User: The target is a ParB/Sulfiredoxin domain-containing protein from Pseudomonadota.

Target sequence: MQTIYTIHAPDSEKLEHVIAEMRERGAPTIRVVDCGDFFMALEGSHRVPAAAVLGITPTLVVLEQDDLVDADSLDWQDYLQAGQQYTAAELAGEVRGHGNCSYSFDKL

Starting minibinder: SSNNARFQTPDGEWINLAQFVEMLRREAAALEREVEATGSPEDRRRLERLQALIALAEEVLRQQ

A model of the two together, with the target as the first chain:
């Protein structure tokens, strides 16, 4: 069992729509930071729980802690300054700080 | 692709899909009572969306 933490709680309407789409398109691709015992997801606050509902294993793109990520590539409007870059480690810290949602999968 | 995932509740408990659906059913029942008390069109739409999610998740359970 390996755990993924996400920054936002899913909205029921969006989750239903994402599940329906995922049944057609297959496993999502999610950028994450490897924190040893768990992953901090930089995206996929709806795609990760949708994958959990469907029993589909997400495909993880594991970032290095010092990799730079454009704030504009994330759906974190009120947490980050637009136009700035952040390290993956800084972003993992924001996920932890904002009240985690978490899901586990048998194999990631 | 059986039930290979778990969801964490606000209390820190790890639950499977069937338990997750039951949690959603309890939320829907509570929202239904609120809609009956208030007549809120917004809460009625929220209830309908939640019921759609439950139906989809139940369909997945039947495929296991």
């Amino acid at each position: 069992m390996q755990t993924i933490y996400t920054i936002h709680a899913p909205d029921s309407e969006k989750l239903e729509h994402v599940i329906a789409e995922m049944r057609e398109r297959g496993a999502p691709t999610i950028r994450v930071v490897d924190c040893g015992d768990f992953f901090m997801a930089l995206e996929g606050s709806h795609r990760v729980p949708a994958a959990a509902v469907l029993g589909i294993t997400p495909t993880l793109v594991v970032l290095e802690q010092d990799d730079l990520v454009d704030a504009d590539s994330l759906d974190w409007q009120d947490y980050l300054q637009a136009g700035q870059q952040y390290t993956a480690a800084e972003l993992a810290g924001e996920v932890r700080g904002h009240g985690n949602c978490s899901y586990s999968f048998d194999k990631l | 692709s059986s039930n290979n995932a778990r969801f964490q509740t606000p209390d820190g408990e790890w639950i499977n899909l069937a338990q997750f659906v039951e949690m959603l059913r309890r939320e829907a029942a509570a929202l239904e009572r609120e809609v009956e008390a208030t007549g809120s069109p917004e809460d009625r739409r929220r209830l309908e969306r939640l019921q759609a999610l439950i139906a989809l998740a139940e369909e997945v359970l039947r495929q296991q």

Every structure and binding outcome here comes from computation rather than experiment.

In the binder's first strand, Phe7 packs against target Ala52, Val53 and Tyr103. Is predicted binding preserved, improved or reduced by changing phenylalanine 7 to isoleucine?

Model: Greatly reduced, with no reliable placement on the target. Isoleucine is hydrophobic too, but probably lacks the ring's reach and flat surface.

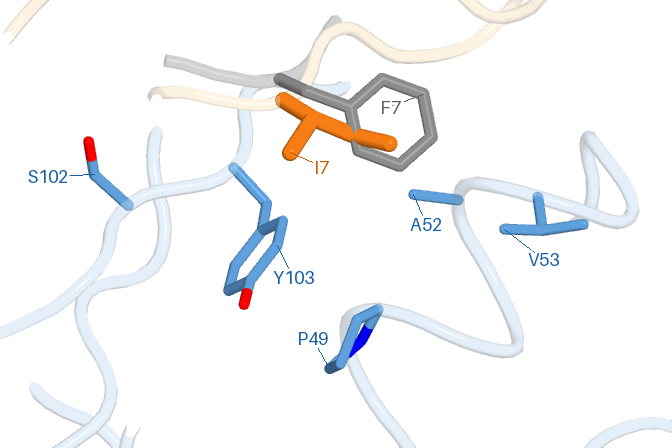
Phenylalanine 7 to isoleucine near target Ala52, Val53 and Tyr103, with the old side chain gray, the new orange and target residues blue. Only one of the repeated predictions is pictured each time, with dashes for its possible hydrogen bonds; the text follows the consensus of the predictions, so the two can differ.

User: Leu17, in the binder's first helix, touches target Val53. Does leucine 17 to glutamate make the binder less effective?

Model: Yes, far less effective in the prediction, which finds no convincing complex. A charge is probably costly against nonpolar valine.

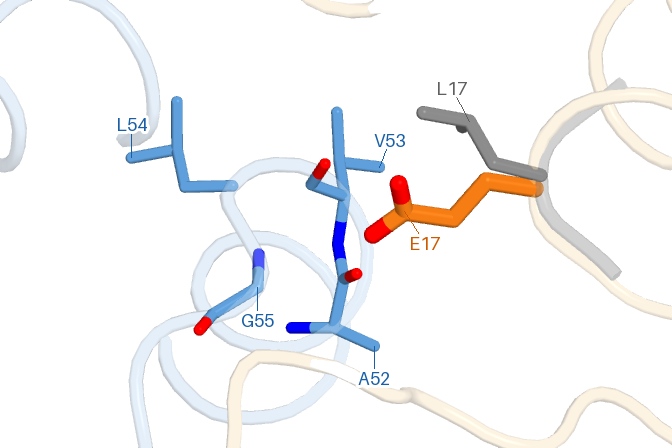
Leucine 17 to glutamate, overlaid on the earlier pose near target Val53.

User: Ala52, in the binder's second helix, grazes target Glu16. Does alanine 52 to arginine lose or gain affinity?

Model: It gains predicted affinity and becomes the running best. Arginine also only grazes Glu16, while binder Asn3 adds a hydrogen bond to the target's Lys107 backbone. Opposite charges may help, though the local contacts don't establish that.

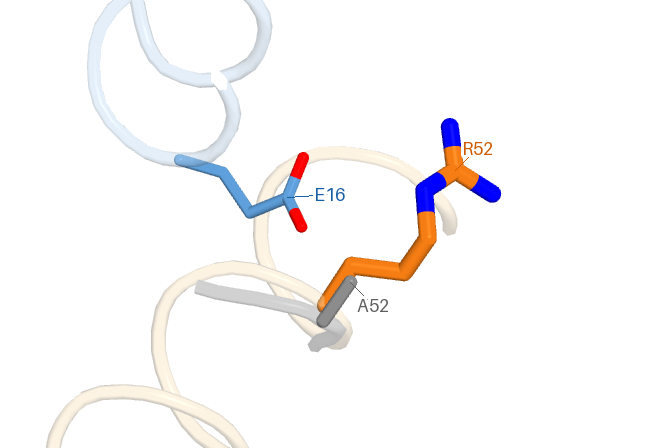
Alanine 52 to arginine beside target Glu16.

User: Further along that helix, Gln63 hydrogen-bonds to target Arg23. Does glutamine 63 to glutamate make a better or worse binder?

Model: A better predicted binder, and the new running best. The hydrogen bond becomes a salt bridge, likely because glutamate keeps a similar shape while complementing arginine's charge.

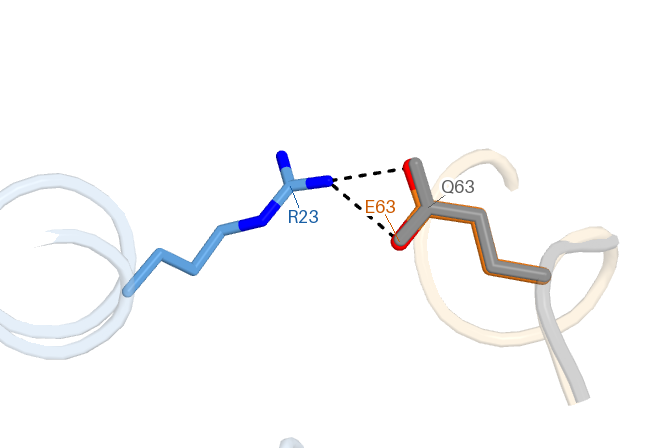
Glutamine 63 to glutamate beside target Arg23.

User: With both replacements carried forward, binder Phe7 still meets target Ala52, Val53 and Tyr103. Does phenylalanine 7 to isoleucine now preserve, improve or reduce binding?

Model: Predicted binding is sharply reduced. Isoleucine retains only Tyr103, and target Val53 trades its contact with binder Val60 for one with Phe20. The shorter side chain apparently cannot span the patch.

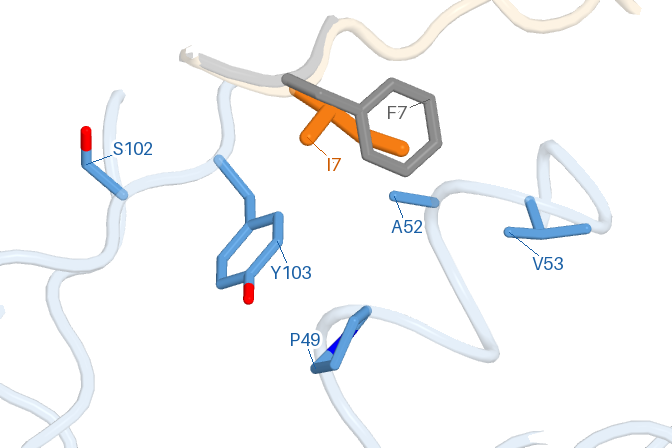
Phenylalanine 7 to isoleucine near target Ala52, Val53 and Tyr103.

User: Leu53, in the binder's second helix, rests on target Ser12, Leu15 and Glu16. Is the design less effective with leucine 53 to methionine?

Model: Yes, it is predicted to be much less effective, without a dependable pose. Methionine keeps the hydrophobicity, so leucine's branched shape may be what matters.

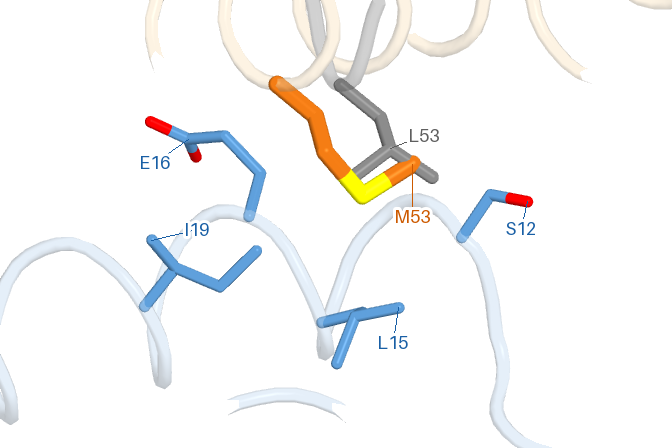
Leucine 53 to methionine near target Ser12, Leu15 and Glu16.

User: Back at binder Leu17, which contacts target Val53, is affinity lost or gained with leucine 17 to methionine?

Model: A great deal of predicted affinity is lost. Methionine still touches Val53, and the binder's N-terminus gains contacts with target Ile56 and Lys107, but binder Leu56 leaves target Ala20 and Val60 leaves target Val53. Since glutamate also fares badly, leucine's particular shape may keep the helices seated.

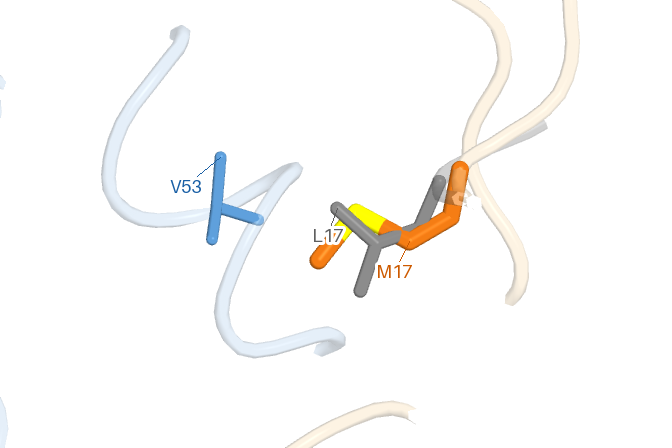
Leucine 17 to methionine beside target Val53.

User: Binder Arg6 pairs through its backbone with target Ser104, and Trp14, in the second strand, covers target Thr3, Ser102, Tyr103 and Ser104. Do arginine 6 to phenylalanine and tryptophan 14 to histidine together make a better or worse binder?

Model: A far worse predicted binder. Phe6 keeps the pairing and touches target Met1, and the binder's N-terminus adds contacts with target Lys107. His14 hydrogen-bonds to the two serines but gives up tryptophan's broad packing. That loss is a plausible cause, although neither replacement is tested alone.

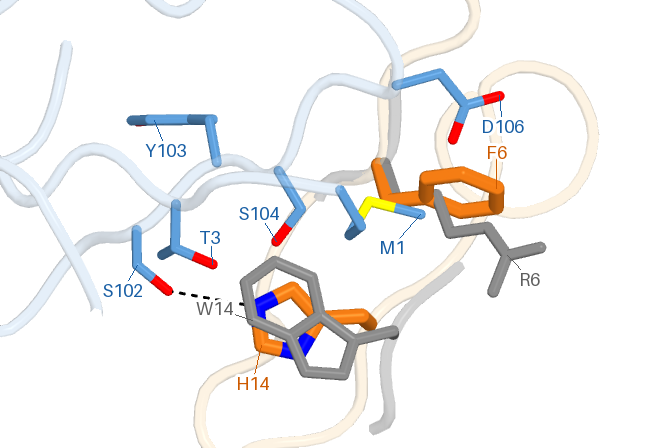
Arginine 6 to phenylalanine and tryptophan 14 to histidine near target Met1, Thr3 and Ser102 to Ser104.

User: Binder Leu53 sits against target Ser12, Leu15 and Glu16. Is binding preserved, improved or reduced following leucine 53 to histidine?

Model: Heavily reduced in the prediction, leaving the pose uncertain. Neither a polar ring nor flexible methionine substitutes, suggesting a site that needs compact, branched, nonpolar packing.

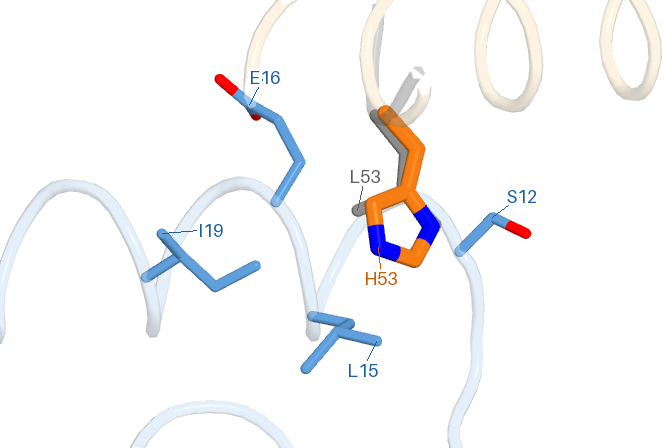
Leucine 53 to histidine, overlaid on the earlier pose near target Ser12, Leu15 and Glu16.

User: Asn4, in the binder's opening loop, hydrogen-bonds to target Asp106, and Phe20, in the first helix, just brushes target Val53. Do asparagine 4 to proline and phenylalanine 20 to tryptophan make the binder less effective?

Model: No, more effective as modelled, so both enter the running best. Pro4 packs on Asp106, and Trp20 against target Leu15 and Val53. Binder Asn3 moves from target Gly55, Thr57 and Phe105 to hydrogen-bond with the backbone of Ala52 and Val53, while binder Arg52 settles against target Glu16. Proline may stiffen the loop and tryptophan may fill spare room, but their contributions cannot be separated.

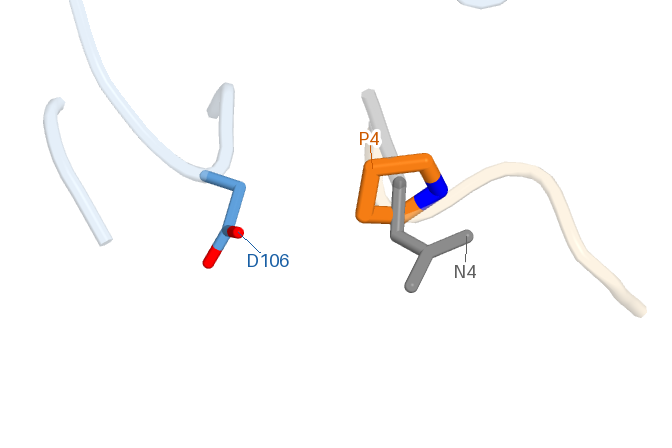
Asparagine 4 to proline beside target Asp106.

User: In this running best, binder Phe7 again contacts target Ala52, Val53 and Tyr103. Does phenylalanine 7 to isoleucine lose or gain affinity here?

Model: It loses much of its predicted affinity. Once more only the Tyr103 contact survives, so Trp20's added packing seems unable to compensate.

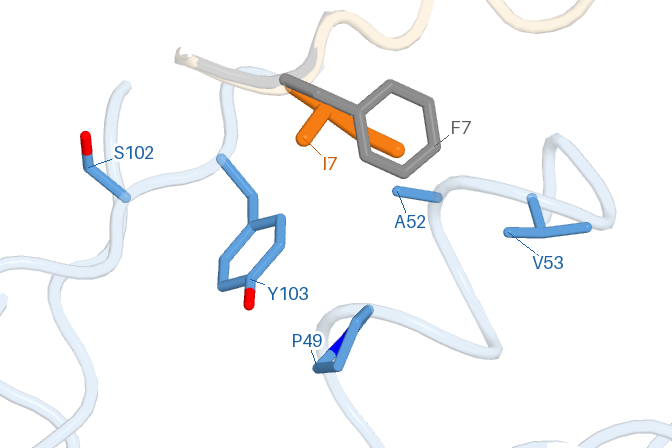
Phenylalanine 7 to isoleucine near target Ala52, Val53 and Tyr103.

User: Binder Glu63 forms a salt bridge with target Arg23. Is the binder better or worse with glutamate 63 to lysine?

Model: Worse, by prediction. Lysine puts a positive charge near Arg23, and binder Gln64 loses its hydrogen bond to the target's Leu54 backbone. With glutamate ahead of both glutamine and lysine, charge is the likely explanation.

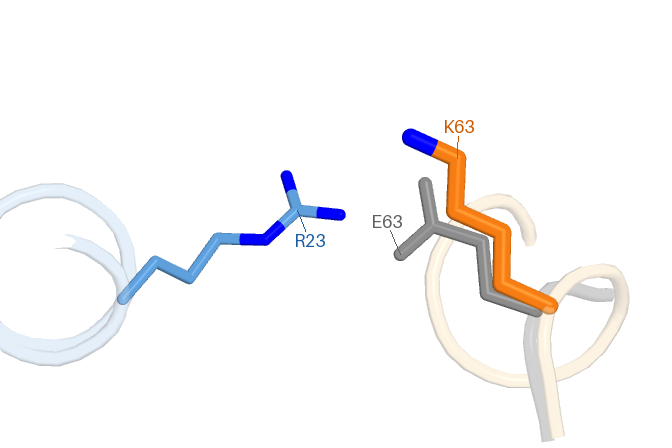
Glutamate 63 to lysine beside target Arg23.

User: Ala5, in the binder's opening loop, nestles against target Ala52 and Phe105. Does alanine 5 to tyrosine preserve, improve or reduce binding?

Model: It reduces predicted binding. Tyrosine keeps both contacts, adds target Gly55, Ile56 and Asp106, and hydrogen-bonds to Thr57. Those gains don't explain the decline; perhaps the bulky ring strains the loop.

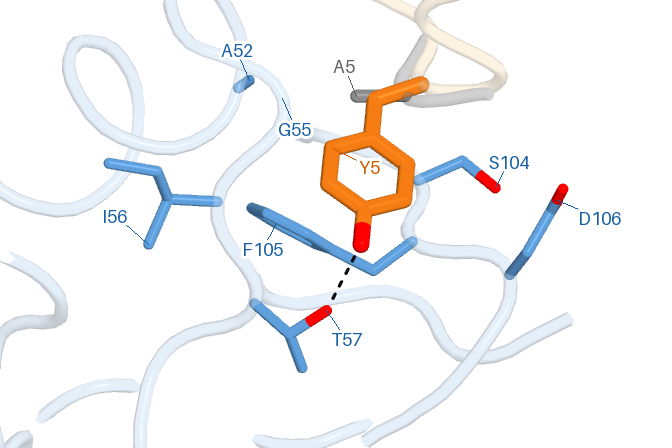
Alanine 5 to tyrosine near target Ala52, Thr57 and Phe105.

User: Given binder Phe7's packing on target Ala52, Val53 and Tyr103, does phenylalanine 7 to valine make the design less effective?

Model: Yes, far less effective in the prediction, with no trustworthy pose. Valine is even smaller than isoleucine and presumably leaves the same patch unfilled.

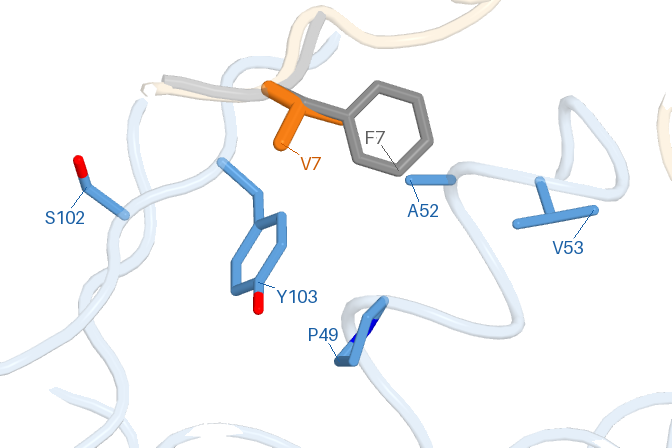
Phenylalanine 7 to valine near target Ala52, Val53 and Tyr103.

User: Val60, in the binder's second helix, touches target Val53 and Leu54. Does valine 60 to isoleucine lose or gain affinity?

Model: Neither; predicted affinity is about level, and the running best keeps valine. Isoleucine touches the same residues, so its extra carbon seems tolerated without adding much.

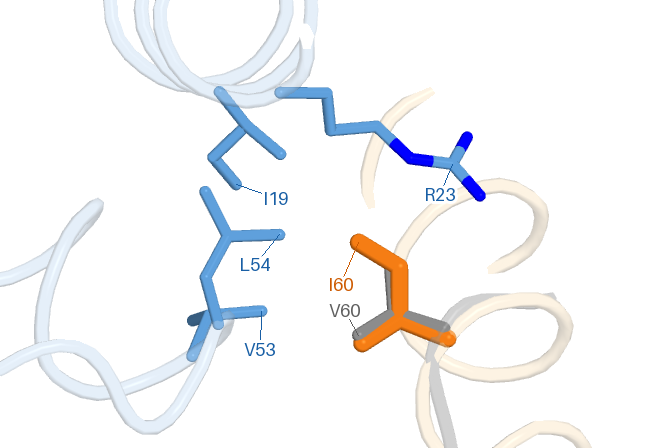
Valine 60 to isoleucine near target Val53 and Leu54.

User: Binder Arg6 makes a backbone hydrogen bond with target Ser104. Does arginine 6 to leucine give a better or worse binder?

Model: Neither; it is predicted to be comparable and is not carried forward. Leucine keeps the bond and touches target Met1. This position probably works mainly through its backbone, which casts further suspicion on His14 in the earlier pair without proving it responsible.

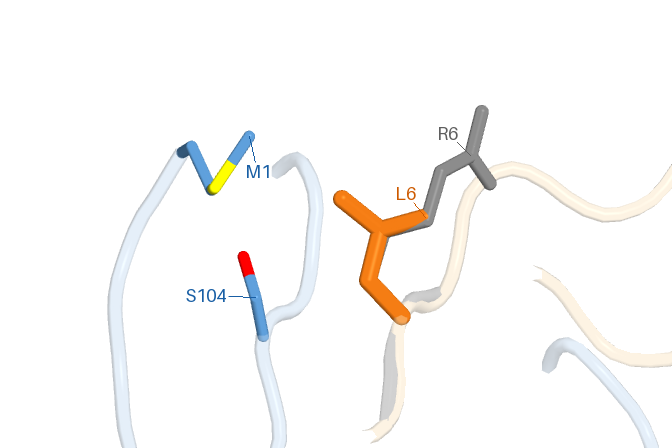
Arginine 6 to leucine near target Met1 and Ser104.

User: Binder Phe7 contacts target Ala52, Val53 and Tyr103, and Val60 contacts target Val53 and Leu54. Is binding preserved, improved or reduced by phenylalanine 7 to valine with valine 60 to tyrosine?

Model: Predicted binding is greatly reduced, and no credible pose emerges. Val7 does this by itself, so Tyr60 offers no rescue, but its own effect is unknown.

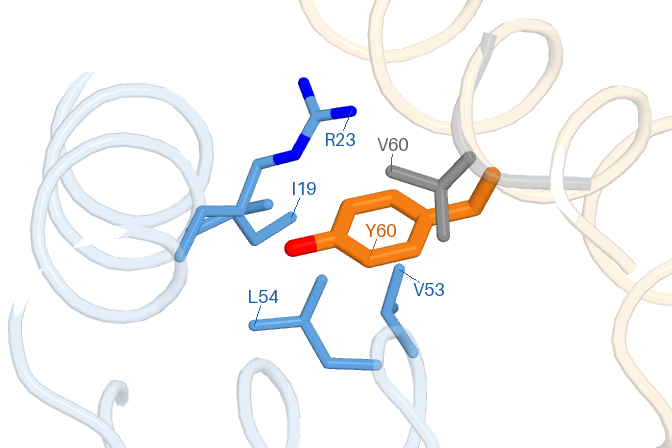
Valine 60 to tyrosine, overlaid on the earlier pose near target Val53 and Leu54.

User: Binder Pro4 leans on target Asp106. Does proline 4 to arginine make the binder less effective?

Model: No, about equally effective as modelled, and proline stays. Arginine packs on Asp106 and adds a salt bridge, which may be worth little on a flexible loop. Proline's rigidity appears dispensable.

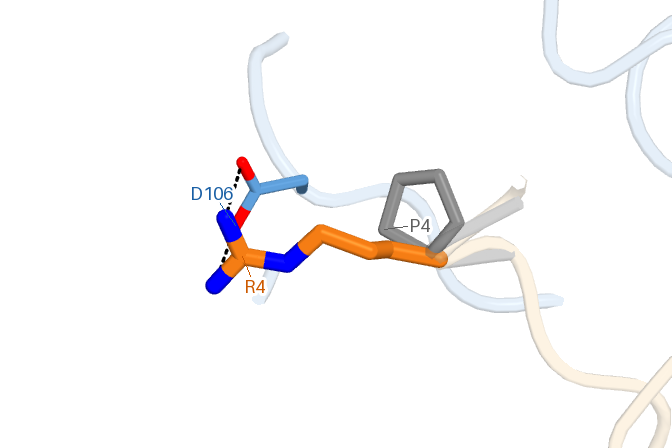
Proline 4 to arginine beside target Asp106.

User: Which design is best overall, and what does this target want?

Model: The best combines alanine 52 to arginine, glutamine 63 to glutamate, asparagine 4 to proline and phenylalanine 20 to tryptophan. It is predicted to bind far better than the start, with a confidently modelled interface.

Final sequence: SSNPARFQTPDGEWINLAQWVEMLRREAAALEREVEATGSPEDRRRLERLQRLIALAEEVLREQ

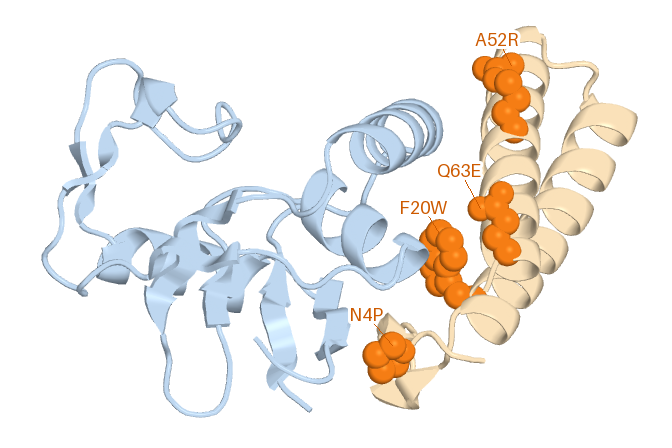
The final complex, with the target pale blue, the binder pale orange and side chains differing from the start as orange spheres.

The predictions favor closely fitted hydrophobic side chains on the binder: aromatic Phe7 across target Ala52, Val53 and Tyr103, Leu17 on target Val53, and Leu53 against target Ser12, Leu15 and Glu16. Binder Arg6 and Gln8 pair through their backbones with target Ser104 and Ser102. Broad rings also appear useful, with Trp14 over that strand and Trp20 on target Leu15 and Val53, though neither is tested in isolation.

Around this core, they favor complementary charges: binder Glu63 joins Glu59 at target Arg23, and Arg52 forms a salt bridge with target Glu16 in the final model. There is latitude for proline or arginine at binder position 4, arginine or leucine at 6, and valine or isoleucine at 60.

They argue against shrinking Phe7, replacing either Leu17 or Leu53 even with methionine, putting tyrosine's bulk at position 5, or facing target Arg23 with a positive charge.